The starting design is a 63-residue helical minibinder that sits against a largely helical surface of a DUF309 domain-containing protein from unclassified Anaerolineaceae. All structures and binding outcomes here are computed, and none comes from an experiment.

Target sequence: MTKRKEEVPQEVNDGIRLLNQDQFYEAHEAFETSWRRTQDPSREFYRALLQVSGGFFRLSQGKPQASKEFFTHALKWLALFPSPLLGFNTGILIDDIQKINNEIENGYLDIQELKEMLHLLYKSEMSTQ

Starting binder: SLLSEDELREEAEGAIDLYKKQYSEDPGNKNNRDIYEESLADFEEYKKTGDLKKLRMIIMFSL

Here is the predicted structure of the unmutated complex.
Amino acid sequence: MTKRKEEVPQEVNDGIRLLNQDQFYEAHEAFETSWRRTQDPSREFYRALLQVSGGFFRLSQGKPQASKEFFTHALKWLALFPSPLLGFNTGILIDDIQKINNEIENGYLDIQELKEMLHLLYKSEMSTQ
Amino acid sequence: SLLSEDELREEAEGAIDLYKKQYSEDPGNKNNRDIYEESLADFEEYKKTGDLKKLRMIIMFSL
Repeated sequence: MTKRKEEVPQEVNDGIRLLNQDQFYEAHEAFETSWRRTQDPSREFYRALLQVSGGFFRLSQGKPQASKEFFTHALKWLALFPSPLLGFNTGILIDDIQKINNEIENGYLDIQELKEMLHLLYKSEMSTQ
Repeated sequence: SLLSEDELREEAEGAIDLYKKQYSEDPGNKNNRDIYEESLADFEEYKKTGDLKKLRMIIMFSL
């Protein structure tokens, strides 16, 4: 219940919750909705989030090389932004995604442990608070 | 919903065209081949069942 929750579209909060619940396809759809509805340059941050969700979705399908392409695309979009952005530490997020891609390259594919490397909710998330 | 069924179909068809081009430009790339073949299979399943999720899965890899 802070002003920061009011700074992002509700679909972003929904996507984060769905991602935390391992509903990766549904998270992607939520972030895609925010990307399509936002017209200012910050929309590409939501595009990075849909790419992160897509990466985990492909991991859940047993497709690690496709997953790495999603995460690589997310890095491309995140590189456009300073840190912080909209209450997120984009610098840490970039580092996290790079580490996830390195682990996948080394054959480590445990989704729960990879997801724990991601600090998407670095700031206290209050969507349910 | 944000996109109608017709809009989803159009975007999915455009995505398939993109994947076909990517595969043809680098035919040794297994990921490009897999994405193209998966998208064709998903589109056929959509045609059989009307499942819009299959269209959204095709589009996902083009965004």

The binder's third helix lays Lys53, Met57, Met60 and Phe61 across an aromatic patch of the target formed by Tyr25, His28, Phe57 and Phe70. The binder's last residue, Leu63, rests against target Glu32, Trp35 and Leu50. Salt bridges join binder Glu11 to target Arg36, binder Glu38 to target Arg58 and Lys63, and binder Arg56 to target Glu29.

Every mutation below is in the binder. Each mutant is built on and compared with the reference, the best design up to that point.

Suppose Leu3His and Lys53Leu were introduced. What would happen to binding?

Prediction: It would probably weaken greatly, so the starting design remains the reference. Leu3, near the N-terminus, leans on target Arg36, and Lys53 lies against target Tyr25. The mutant cannot be placed reliably on the target, so its contacts are unknown and neither mutation can be singled out.

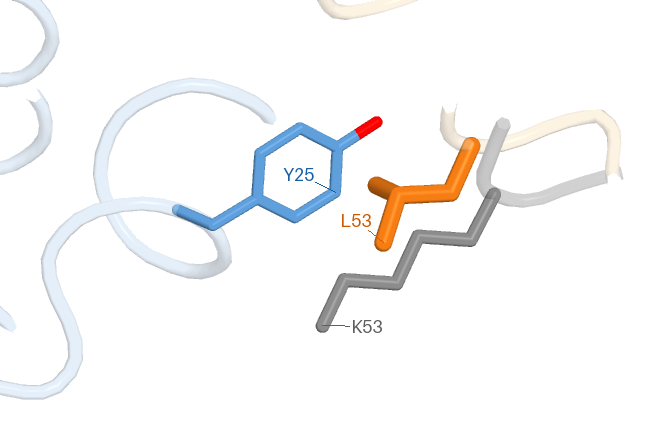
Lys53Leu beside target Tyr25, with the old side chain in gray, the new one in orange and target residues in blue. In every panel, a dashed line is a polar contact in that particular model; the description keeps to bonds found in a majority of the models.

How would you sum up the effect of Glu38Tyr on binding?

Prediction: Steep decline. Glu38, on the second helix, pairs with target Arg58 and Lys63, while the tyrosine mutant has no dependable bound position. The mutation stands alone, so the loss belongs to this site, plausibly because a bulky neutral ring cannot replace a carboxylate between positive charges.

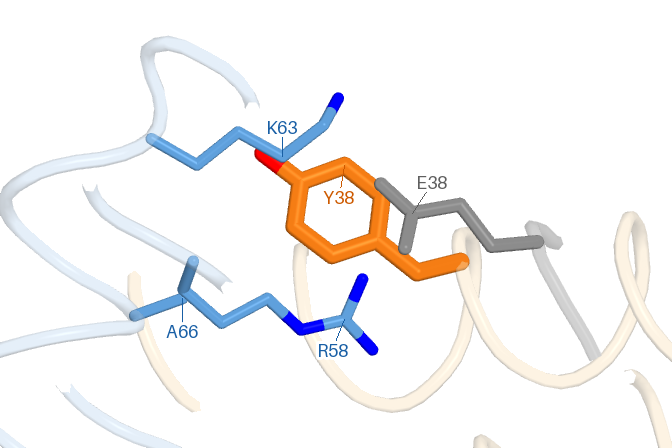
Glu38Tyr with target Arg58, Lys63 and Ala66.

Do Leu2Ile and Met57Ile strengthen or weaken the complex?

Prediction: They strengthen it, and this mutant becomes the reference. Ile2, in the N-terminal loop, keeps leucine's contacts with target Arg36 and Arg37. In the third helix, Met57 lies against target Phe57, whereas Ile57 meets target Tyr25. A less flexible hydrophobic side chain may suit this aromatic patch, though either mutation could supply the gain.

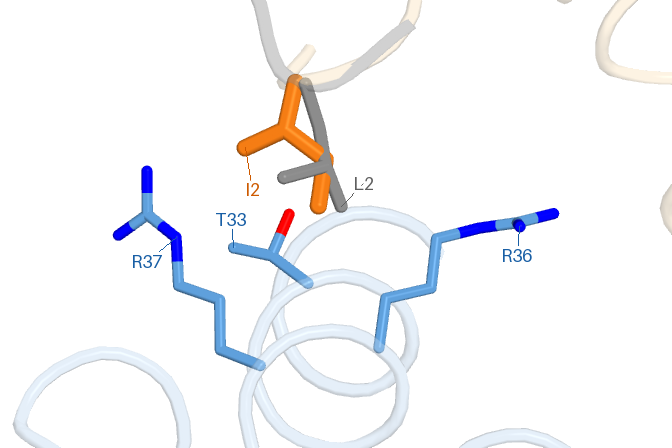
Leu2Ile with target Thr33, Arg36 and Arg37.

Would Arg56Lys and Phe61His tighten or loosen the grip on the target?

Prediction: Tighten it, and both are carried into the new reference. Lys56 preserves the salt bridge to target Glu29 and also lies against target Tyr25. Phe61 only presses against target Arg58 and Phe70, whereas His61 hydrogen-bonds to Arg58 while touching Phe70 and Ala66. Binder Asn31 also picks up contact with target Gln65. A ring able to hydrogen-bond seems suited to this border between polar and aromatic surface, but its contribution is not isolated.

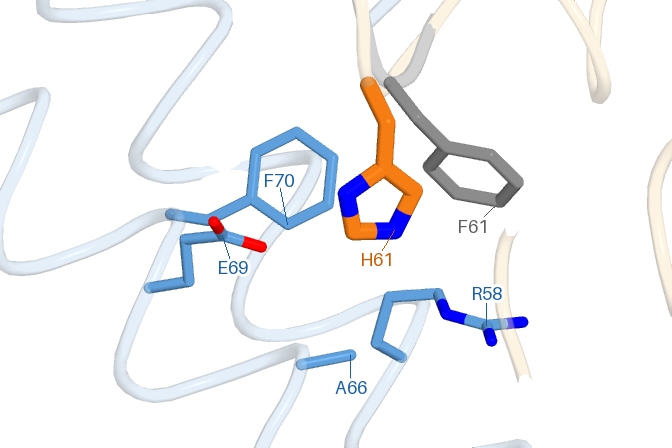
Phe61His with target Arg58, Ala66, Glu69 and Phe70.

Does binding rise after Glu11Asp and Glu38Ser?

Prediction: No, it falls sharply. The glutamates bridge from the first helix to target Arg36 and from the second to target Arg58 and Lys63. The mutant has no trustworthy placement. Aspartate keeps the charge with less reach, and serine gives up both, so either site could suffer.

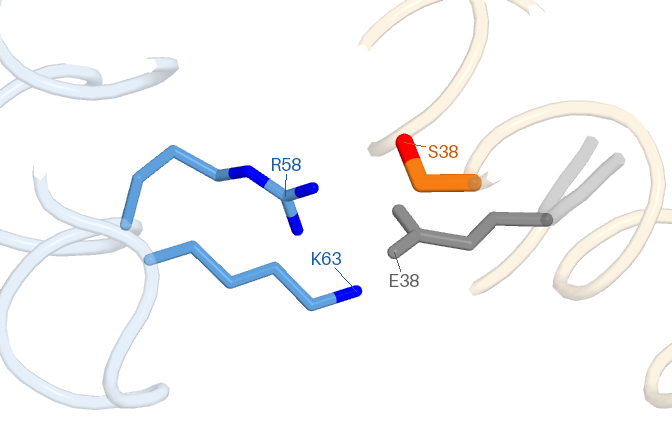
Glu38Ser with target Arg58 and Lys63.

Is the mutant with Lys53Arg and Lys56Glu a stronger or weaker binder than the reference?

Prediction: A much weaker one. Both lysines touch target Tyr25, and Lys56 pairs with target Glu29. No convincing complex emerges for the mutant. Repulsion between Glu56 and target Glu29 is a reasonable suspect, although Arg53 may contribute.

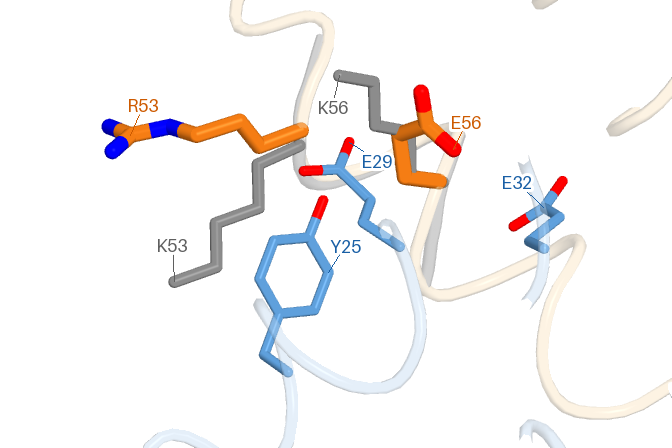
Lys56Glu and Lys53Arg with target Tyr25, Glu29 and Glu32, the mutant overlaid on the earlier design's pose.

Suppose Glu38Gln and Ile57Phe were introduced. How would binding respond?

Prediction: It would probably weaken greatly. Gln38 resembles glutamate in shape but is neutral, and it merely grazes target Lys63 where Glu38 bridges to both Arg58 and Lys63. In the reference, Ile57 now touches target Tyr25 and Phe57, and the binder's new phenylalanine does too. The lost charge is the likelier cause, though the larger ring may also cost something.

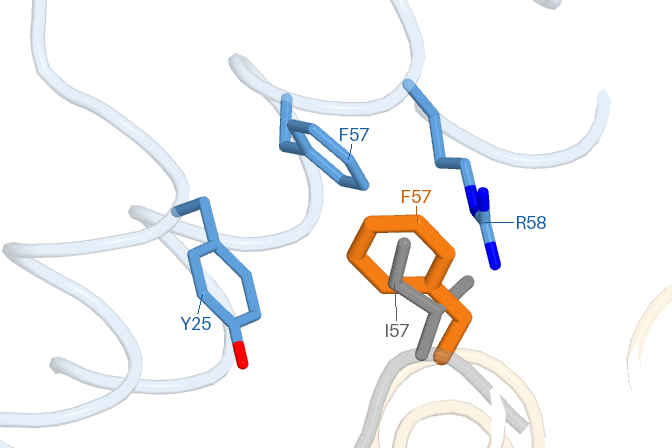
Ile57Phe with target Tyr25, Phe57 and Arg58.

In brief, what do Leu3Val and Leu63Phe do to binding?

Prediction: Severe decline. Leu3 contacts target Arg36. Leu63 nestles against target Glu32, Trp35 and Leu50, and its backbone hydrogen-bonds to target Arg47. Valine may be too short or phenylalanine too bulky, but the mutant's placement is too uncertain to tell.

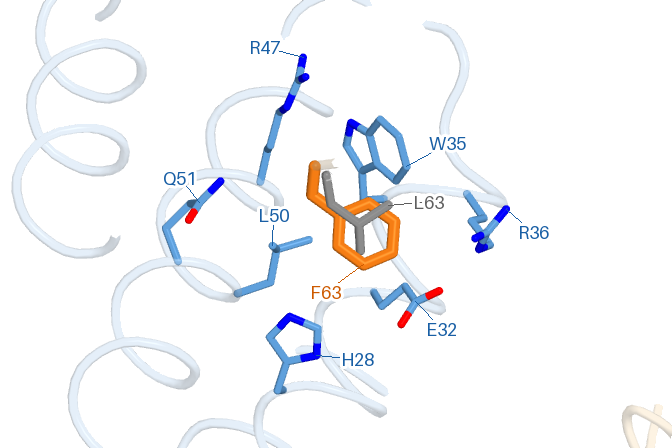
Leu63Phe with nearby target residues including Glu32, Trp35, Arg47 and Leu50.

Do Glu38Gln and Leu63Val strengthen or weaken the complex?

Prediction: They weaken it greatly. Gln38 again gives up the salt bridges and only brushes target Lys63. Val63 retains contact with target Trp35 and Leu50 and the backbone bond to Arg47, but no longer reaches Glu32. Every replacement of Glu38 so far accompanies a large loss, so valine's own cost is unclear.

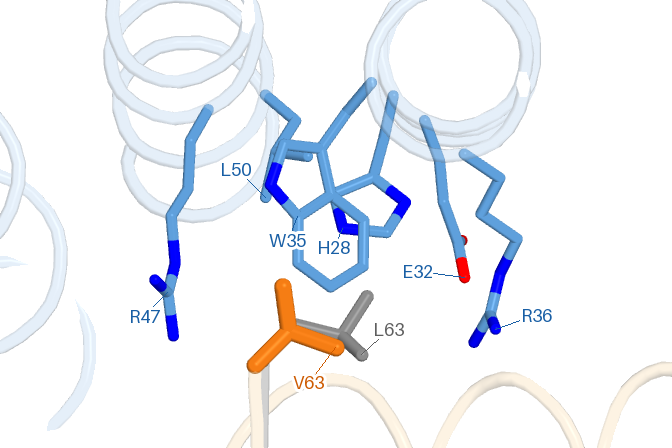
Leu63Val with nearby target residues including Glu32, Trp35, Arg47 and Leu50.

Would Ile2Ser and Leu3Ile tighten or loosen the grip?

Prediction: Loosen it. In the reference, Ile2 lies along target Arg36 and Arg37, and Leu3 along Arg36. Neither new residue holds a lasting contact. Arginine's long stem offers surface for hydrophobic packing, which a small polar serine is probably ill suited to use.

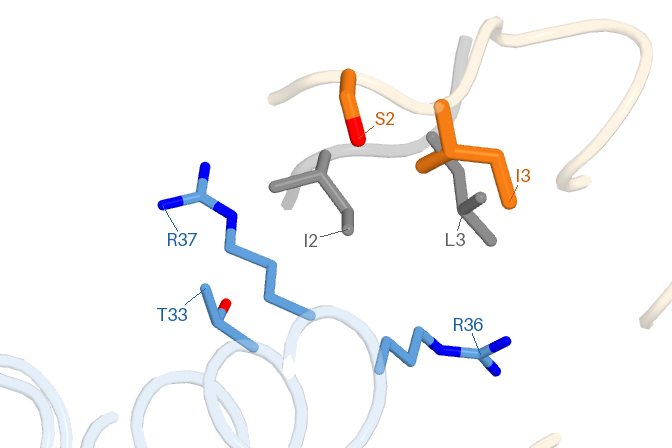
Ile2Ser and Leu3Ile with target Thr33, Arg36 and Arg37.

Does binding rise after Leu3Ile and Leu63Arg?

Prediction: No, it falls. Here Ile3 keeps leucine's contact with target Arg36. Arg63 still lies against target Trp35 and Leu50, forms a salt bridge with Glu32, and bonds through its backbone to Gln51 as well as Arg47. However, it brings positive charge near target Arg36, and binder Glu11 ends up near target Glu32. These like-charge encounters may outweigh the new bonds, though Ile3 could share the cost.

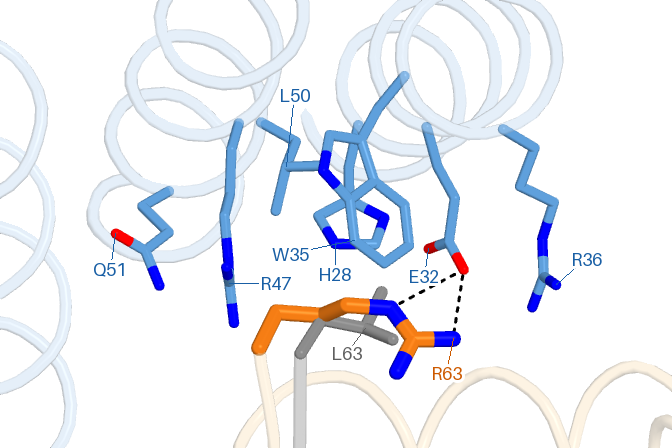
Leu63Arg with nearby target residues including Glu32, Trp35, Arg36, Arg47 and Gln51.

Is the mutant with Ser1His and Lys56Arg a stronger or weaker binder than the reference?

Prediction: A weaker one. Neither serine nor histidine at the N-terminus engages the target consistently. Arg56 keeps lysine's contacts with target Tyr25 and Glu29 and adds a salt bridge to Glu32, while binder Leu3 loses touch with target Arg36. That loss may matter, but the contacts do not clearly explain the result.

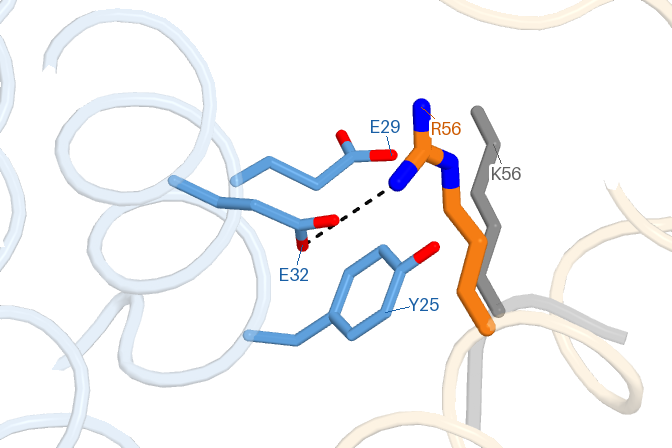
Lys56Arg with target Tyr25, Glu29 and Glu32.

Suppose Ser1Glu and Leu3Val were introduced. What would become of binding?

Prediction: It would probably weaken greatly. Position 1 stays free of the target, and Val3 loses leucine's contact with target Arg36. A shorter side chain may fail to reach, but so small a change in contacts does not fully account for the drop.

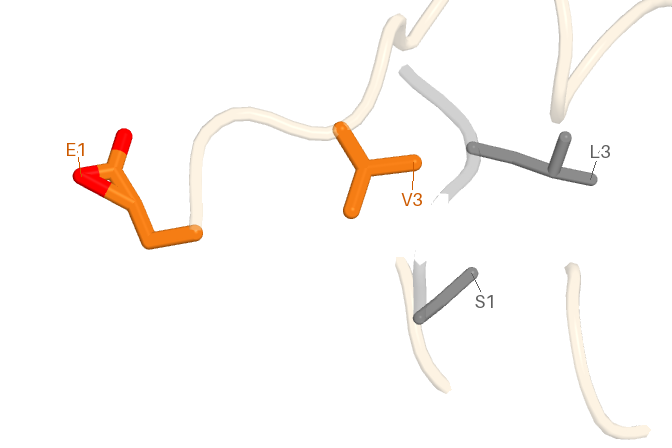
Ser1Glu and Leu3Val, with the old binder overlaid on the new pose and no target residue near enough to draw.

What is the effect of Ile57Leu on binding?

Prediction: Improvement. This mutant becomes the reference, and the gain belongs to this lone mutation. Both side chains touch target Tyr25 and Phe57, so the contacts offer no explanation. Leucine branches farther from the backbone and generally favors helices more than isoleucine does, so it may fit the rings better or steady the third helix.

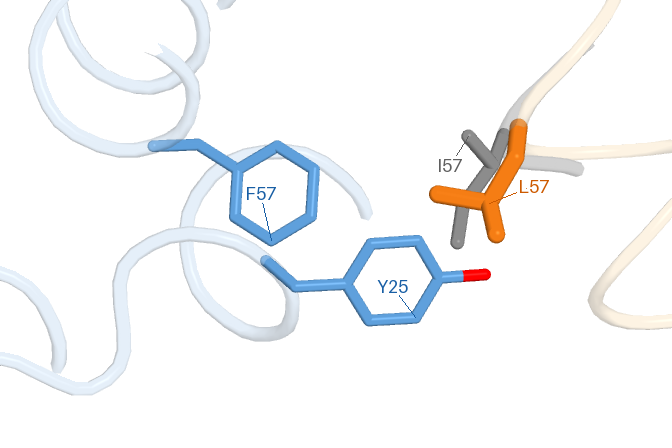
Ile57Leu with target Tyr25 and Phe57.

Do Ser1Thr and Lys56Glu strengthen or weaken the complex?

Prediction: They weaken it greatly. In this reference, Ser1 just skims target Glu29, while Lys56 forms a salt bridge with it. The mutant cannot be positioned with confidence. Both mutants carrying Glu56 fare this way, which points toward the charge reversal, although it is never tested alone.

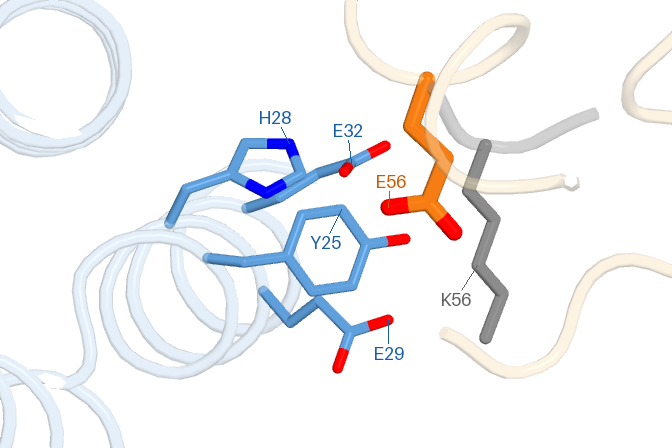
Lys56Glu with target Tyr25, His28, Glu29 and Glu32.

Would Asn31Ser and Lys53Leu tighten or loosen the grip?

Prediction: Loosen it considerably. Asn31, on the second helix, lies against target Gln65 and Ala66 and hydrogen-bonds to Glu69 and the backbone of Ala66. The shorter serine keeps only the bond to Glu69. Leu53 still touches target Tyr25, as lysine does. The visible loss is at position 31, but Leu53 also appears in an earlier, much weaker mutant and may share responsibility.

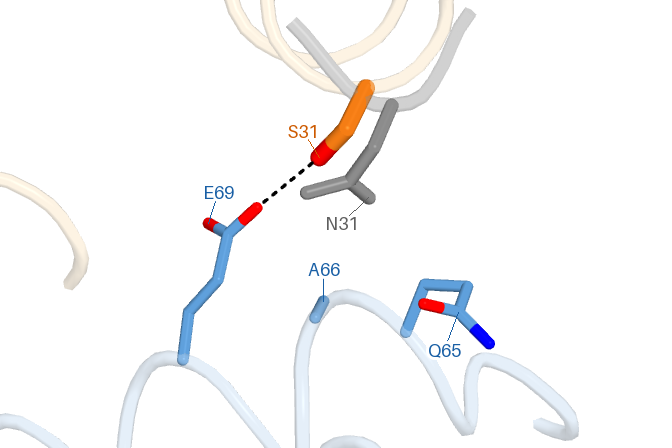
Asn31Ser with target Gln65, Ala66 and Glu69.

Does binding rise after Asn32Phe and Ile35Leu?

Prediction: No, it falls. Both original residues, on the second helix, lightly touch target Glu69, and neither replacement keeps a stable contact. Binder His61 leaves target Ala66 and presses on Arg58, while the backbone of binder Leu63 gains a bond to target Gln51. The interface may shift subtly, but the cause of the loss is unclear.

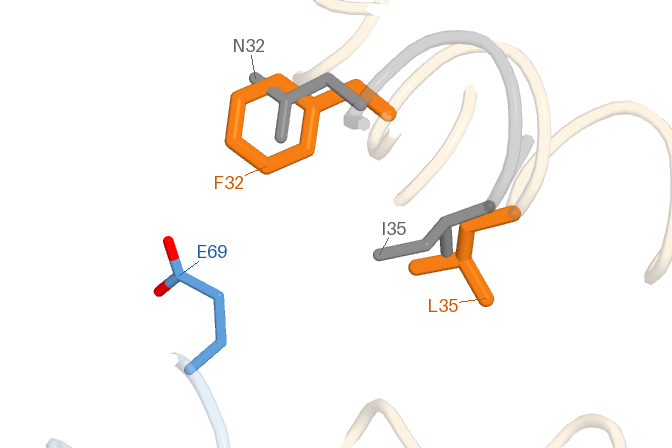
Asn32Phe and Ile35Leu with target Glu69.

The best design overall is the Ile57Leu mutant, which differs from the start by Leu2Ile, Arg56Lys, Met57Leu and Phe61His. It is predicted to bind far better than the starting design, with a confidently modelled interface.

Final binder: SILSEDELREEAEGAIDLYKKQYSEDPGNKNNRDIYEESLADFEEYKKTGDLKKLKLIIMHSL

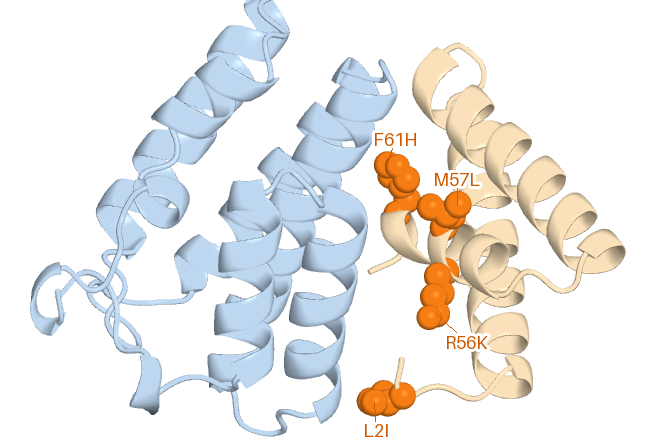
The final complex, with the target in pale blue, the binder in pale orange and side chains that differ from the start as orange spheres.

For this target, the predictions favor a hydrophobic helix face bordered by matched charges. Binder Leu57 and Met60 cover the patch around target Tyr25 and Phe57, with leucine preferred to isoleucine at 57. Met60 is never varied, so its role is inferred from contacts alone. The best-supported charge is binder Glu38, facing target Arg58 and Lys63.

The remaining preferences come from paired mutations and are less certain. They favor lysine at binder position 56 opposite target Glu29, lysine at 53 against Tyr25, glutamate at 11 opposite Arg36, histidine at 61 beside Arg58 and Phe70, and asparagine at 31 near Ala66 and Glu69. At the binder's ends, they favor Ile2 and Leu3 along target Arg36, and Leu63 against target Trp35 and Leu50.

The predictions argue against neutralizing binder position 38, placing an acid at 56, shortening the side chains at 2, 3 or 31, and replacing Leu63. An added salt bridge is no guarantee of stronger predicted binding, particularly when it brings like charges together nearby.